Tuning a minibinder against a carboxymuconolactone decarboxylase-like protein

The target is a protein containing a carboxymuconolactone decarboxylase-like domain. Its binding site is a largely helical surface bordered by loops.

Target sequence: MEARMNGPVNADVLTGIQHLMKAIHGSGADPLVLELVHLRASQINGCSPCVFAGVESAKKHGETDERLHNVVTWRETPFFSEEERAALALTEAATRIQDGAPGVTDEIWDAAADHFDEKQLSAIIMNIAMTNFFNRINRATREQAGKTW

Starting binder, 69 residues: SLDELVEKAIDAIKEKDAPSYFFSVMSEVYKELLEAGYSEDEARDIFDEAFDRVFDYLVEKYGPKFILQ

The binder's second and third helices lie against the target, around target Met21, Lys22, His25, Lys60 and His61, while its tail reaches target Leu14 and Asn138. All structures here, and all verdicts on whether a swap strengthens, weakens or preserves binding, are computed rather than measured. Each candidate is made from and compared with the current lead, initially the starting binder.

1. What happens with lysine in place of Arg44, in the binder's third helix, and tyrosine in place of Lys65, in its tail? Prediction: binding is expected to stay about the same, so the lead stands. Position 44 still touches target Gly26. Position 65 trades a hydrogen bond to target Asn6 and a salt bridge to Glu143 for packing against target Gly7, Val9 and Leu14, which may compensate.

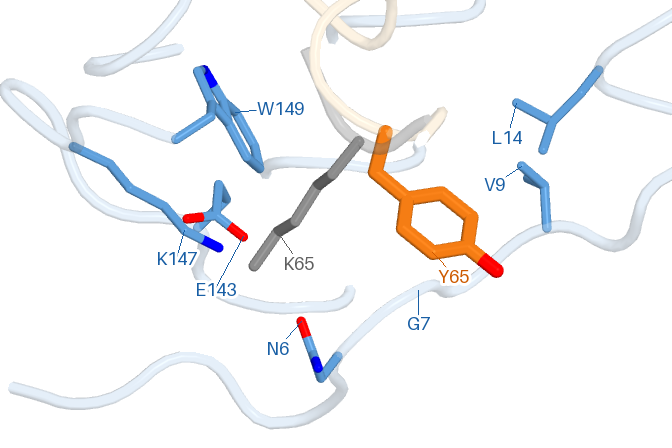
Tyrosine in place of Lys65 near target Asn6, Val9 and Glu143, with the old side chain gray, the new one orange and target residues blue. Only one of the repeated predictions is pictured each time, with dashes for its possible hydrogen bonds; only those that persist from model to model count as bonds in the text.

2. How does the binder fare with leucine in place of Phe51 and serine in place of Tyr62, both in the third helix? Prediction: it is expected to be a weaker binder. Leucine keeps the ring's contacts with target Met21 and Lys22 but misses Gln18, while Ser62 settles against target Trp149. The smaller side chain at 51 may cover the target helix less well, though neither swap is isolated.

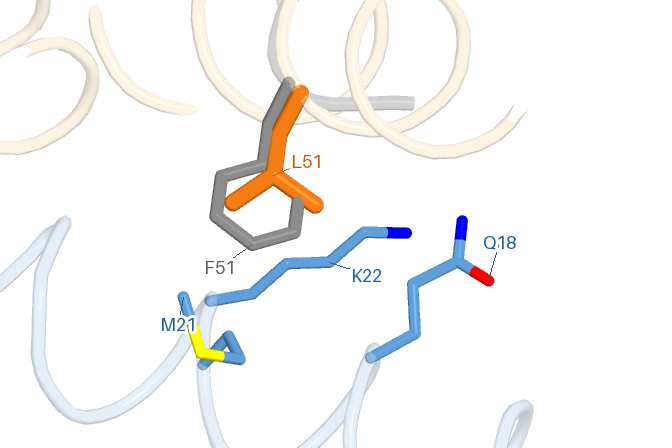
Leucine in place of Phe51, beside target Gln18, Met21 and Lys22.

3. What about arginine in place of Lys31, in the second helix, with serine in place of Phe51? Prediction: this candidate is predicted to bind more weakly. Arg31 leaves target Pro31 and hydrogen bonds to the backbone of target Gly28. Ser51 reaches only target Lys22, and the lost hydrophobic packing plausibly outweighs the new bond.

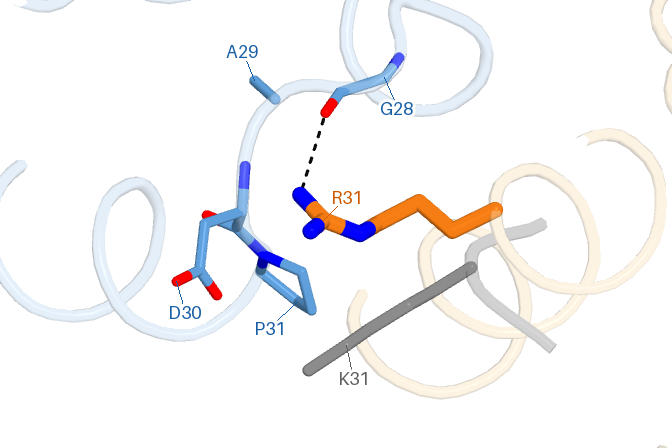
Arginine in place of Lys31, beside target Gly28, Asp30 and Pro31.

4. What does asparagine in place of Phe51 do alone? Prediction: a weaker binder is expected. Like serine, asparagine touches target Lys22 but gives up Gln18 and Met21. The effect here belongs to position 51, suggesting that this patch prefers a broad nonpolar face to a short polar group.

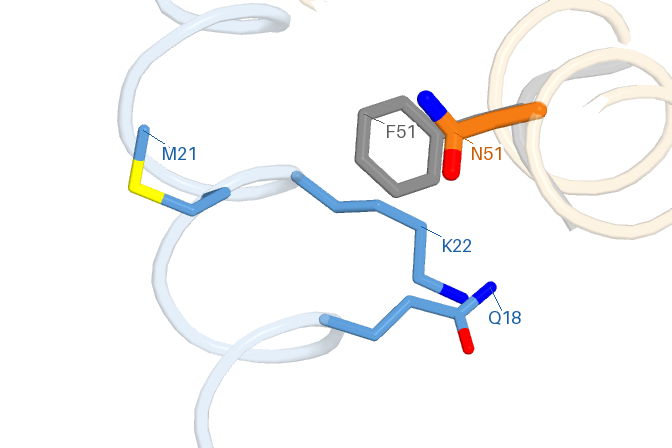
Asparagine in place of Phe51, with target Gln18, Met21 and Lys22.

5. How does arginine in place of Tyr21, in the second helix, compare? Prediction: computed binding is essentially unchanged, and the swap is not kept. Arginine still lies against target Lys60 and exchanges Glu56 for Ser57. Its long side chain may supply much the same packing as the ring.

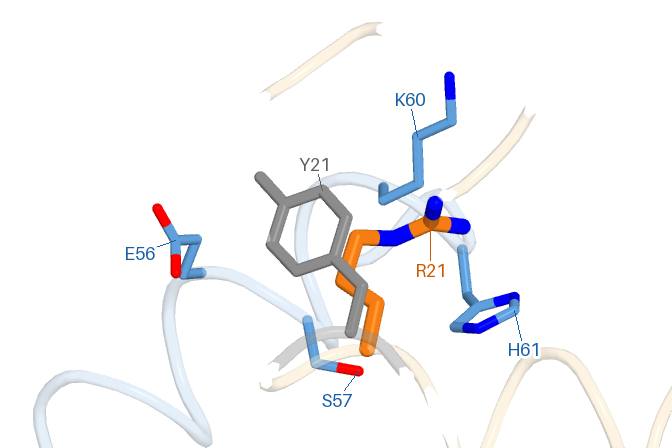
Arginine in place of Tyr21, near target Glu56, Ser57 and Lys60.

6. What if the tail carries valine in place of Lys65 and tryptophan in place of Ile67? Prediction: the pair is predicted to bind more weakly. Valine drops the polar links to target Asn6 and Glu143. Tryptophan keeps target Ile17 and adds Val9, Val13 and Phe134, but both it and binder Pro64 lose target Leu14. The bulky ring may displace the tail, although either swap could be responsible.

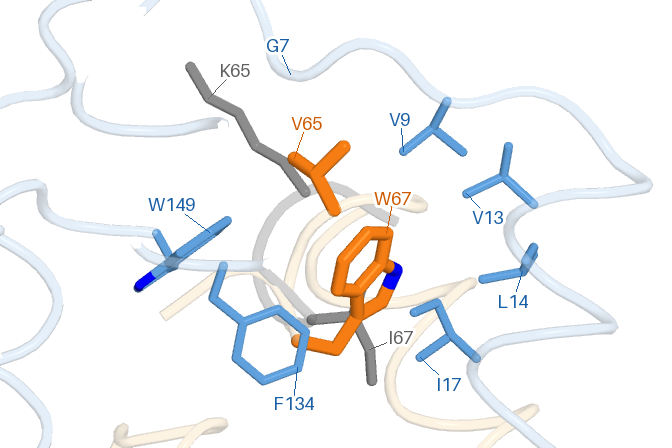
Valine in place of Lys65 and tryptophan in place of Ile67, among target Val9, Leu14, Ile17 and Phe134.

7. What follows from glutamine in place of Phe47, in the third helix? Prediction: this is expected to be a weaker binder. The ring rests on target Lys22, His25 and Gly26, whereas glutamine offers just a hydrogen bond to the His25 backbone. Glycine leaves a flat surface that suits a ring, and the bond apparently cannot repay the lost packing.

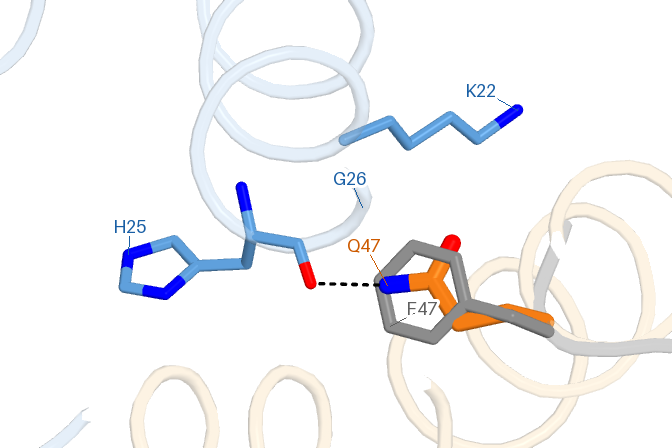
Glutamine in place of Phe47, facing target Lys22, His25 and Gly26.

8. How about histidine in place of Pro19, early in the second helix, and histidine in place of Arg44? Prediction: the candidate is predicted to bind more weakly. Proline only grazes target Thr148, while His19 touches and hydrogen bonds to target Trp149. His44 loses target Gly26. These contacts do not clearly explain the result, though proline may help shape the start of its helix.

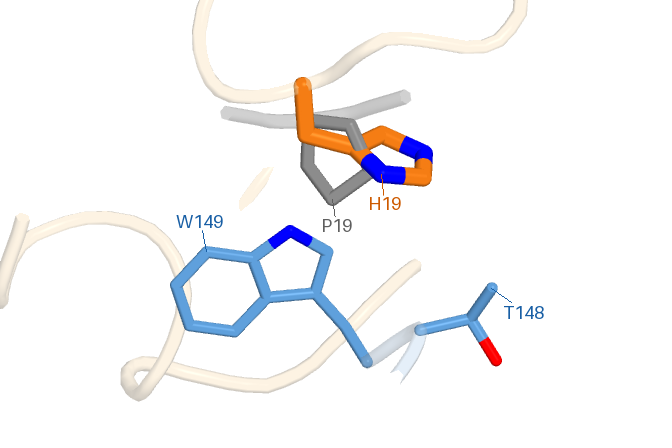
Histidine in place of Pro19, near target Thr148 and Trp149.

9. What comes of arginine in place of Lys31 together with histidine in place of Phe47? Prediction: a stronger binder is expected, and both swaps enter the current lead. Arg31 again bonds to the backbone of target Gly28. His47 preserves the ring packing on target Lys22, His25 and Gly26 and adds a hydrogen bond to the His25 backbone. It seems to combine what phenylalanine and glutamine each offer, but the gain belongs to the pair.

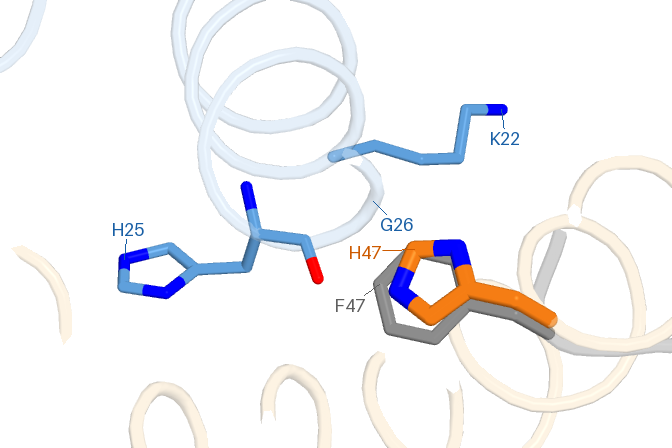
Histidine in place of Phe47, facing target Lys22, His25 and Gly26.

10. What is the effect of methionine in place of Arg31? Prediction: expected binding holds level, and arginine stays. Methionine gives up the hydrogen bond to target Gly28 but lies against Gly28 and Pro31. That bond therefore looks replaceable by packing from another long side chain.

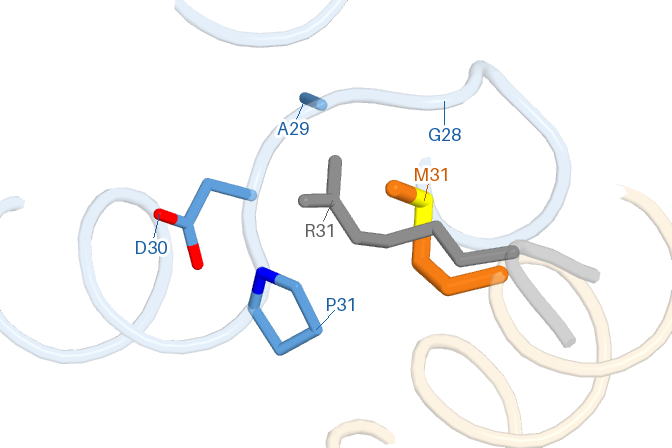
Methionine in place of Arg31, beside target Gly28, Asp30 and Pro31.

11. What happens with alanine in place of Lys16, in the first helix, and aspartate in place of Glu28, in the second? Prediction: this candidate is predicted to bind more tightly and becomes the current lead. Ala16 still touches target Lys60, without bringing a positive charge beside it. Asp28 hydrogen bonds to target His61, where the previous lead's glutamate simply rests against Pro31 and His61. Less repulsion, a better placed carboxylate, or both could account for the gain.

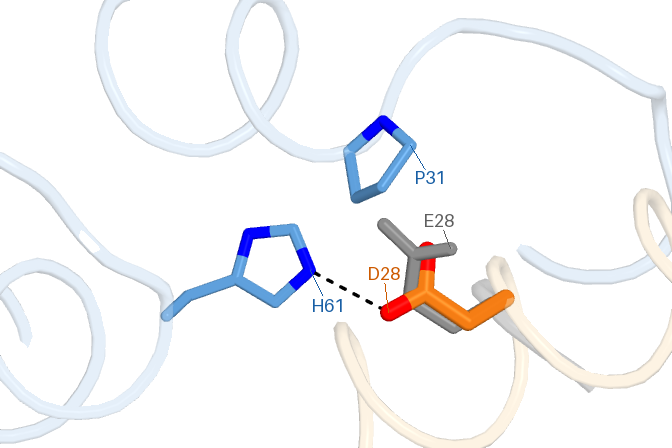
Aspartate in place of Glu28, with target Pro31 and His61.

12. How does glycine in place of Arg44 fare? Prediction: modelled binding is about equal, so the lead is retained. Neither residue holds a lasting target contact in this comparison, which may explain the tolerance. Elsewhere, target Lys119 loses its salt bridge with binder Glu40 and gains a hydrogen bond with binder Tyr30.

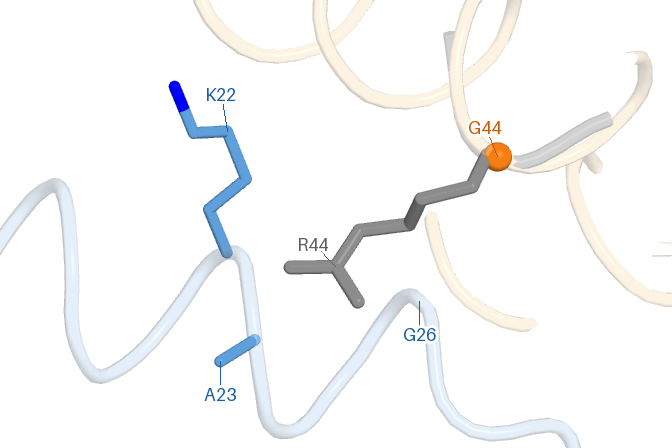
Glycine in place of Arg44, near target Lys22, Ala23 and Gly26.

13. What about glutamate in place of Tyr30, in the second helix, and arginine in place of Lys65? Prediction: together they are expected to make a weaker binder. Tyrosine spans target Gly26, Ser27 and Gly28, while glutamate meets only Gly26. Arg65 keeps the positive charge yet loses the bonds to target Asn6 and Glu143. Either loss could matter.

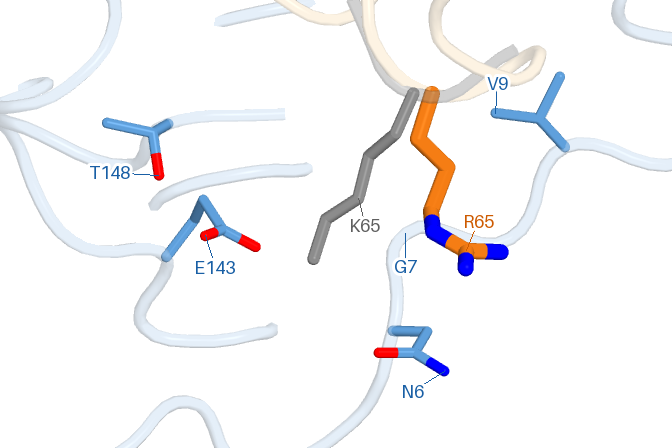
Arginine in place of Lys65, near target Asn6, Glu143 and Thr148.

14. What results from alanine in place of Tyr21 and glutamate in place of Phe51? Prediction: this candidate is predicted to bind far more weakly. No reliable bound arrangement emerges, so its contacts are unknown. In the lead, Tyr21 lies on target Lys60 and His61, and Phe51 on target Met21 and Lys22. Removing both rings and putting a charge by the methionine may undermine both helices' hold.

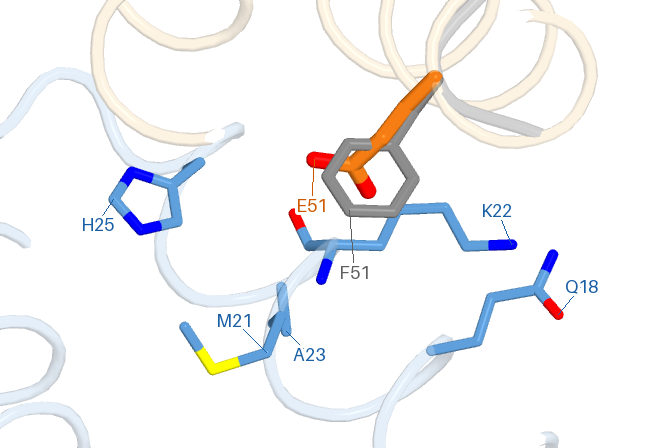
Glutamate in place of Phe51, overlaid on the current lead's pose near target Gln18, Met21 and Lys22.

15. What does proline in place of Ser20, early in the second helix, do? Prediction: the binder is predicted to bind more tightly, and the swap joins the current lead. Serine's hydrogen bond to the backbone of target Ala53 goes, but proline nestles against target Ala53 and Trp149, and its backbone bonds to target Ser57. Proline is often comfortable in a helix's first turn, so it may add rigidity as well as nonpolar contact.

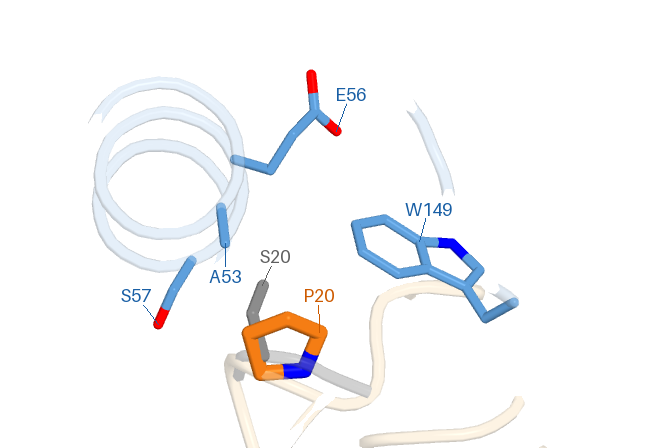
Proline in place of Ser20, among target Ala53, Ser57 and Trp149.

16. How do isoleucine in place of Leu34, in the second helix, and glutamate in place of Asp41, in the third, compare? Prediction: no real change in binding is expected, and neither is kept. Both swaps are conservative, and neither position steadily engages the target before or after.

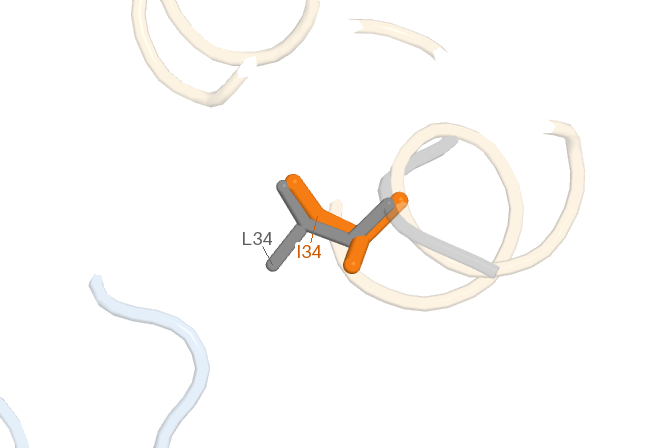
Isoleucine in place of Leu34, with no target residue near enough to draw.

17. What happens with alanine in place of Glu40, in the third helix? Prediction: computed binding remains comparable, and the lead stands. The salt bridge to target Lys119 disappears, leaving only a glancing contact. It probably contributes little, as is common for ion pairs that compete with water.

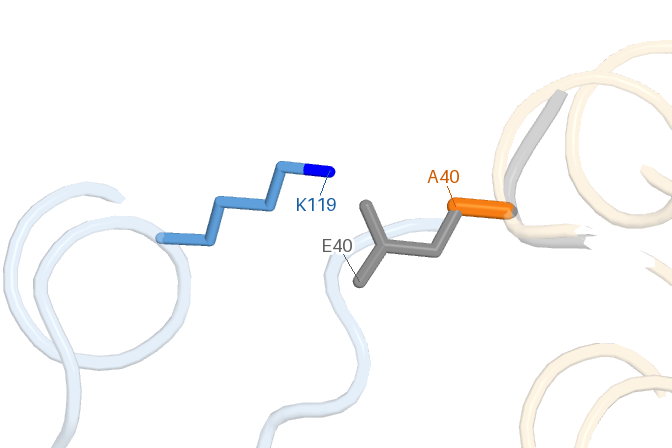
Alanine in place of Glu40, beside target Lys119.

The best design overall is candidate 15, which carries Ala16, Pro20, Asp28, Arg31 and His47. It is predicted to bind far more tightly than the starting binder, with a confidently modelled interface.

Final sequence: SLDELVEKAIDAIKEADAPPYFFSVMSDVYRELLEAGYSEDEARDIHDEAFDRVFDYLVEKYGPKFILQ

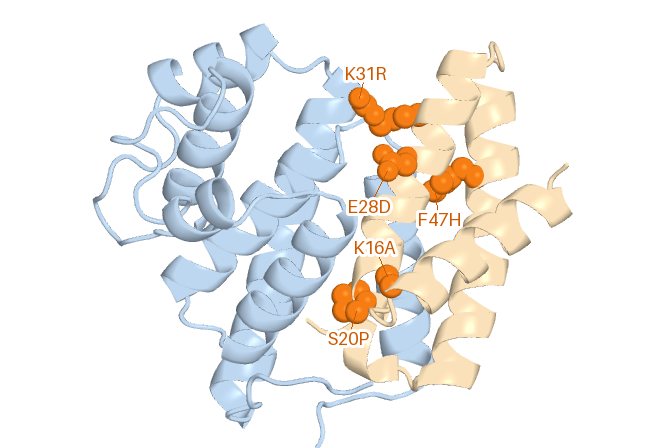
The final complex, with the target pale blue, the binder pale orange and side chains that differ from the start as orange spheres.

What does this target want from a binder? The predictions favor rings against the target helix bearing Met21, Lys22, His25 and Gly26. Binder position 51 does best with phenylalanine, and position 47 with a ring, histidine also supplying a hydrogen bond to the target backbone. At binder position 20, they favor proline against target Ala53 and Trp149.

With less certainty, because the swaps come in pairs, they favor a small neutral residue at 16 beside target Lys60, aspartate at 28 facing target His61, and keeping binder Pro19, Tyr30 and Ile67. Binder positions 21 and 31 accept some other long side chains, position 65 appears to accept tyrosine as well as lysine, and positions 40 and 44 tolerate trimming.

The predictions argue against small or polar replacements for binder Phe51, against trading the ring at 47 for a hydrogen bond alone, and most strongly against stripping the ring from 21 while putting a negative charge at 51.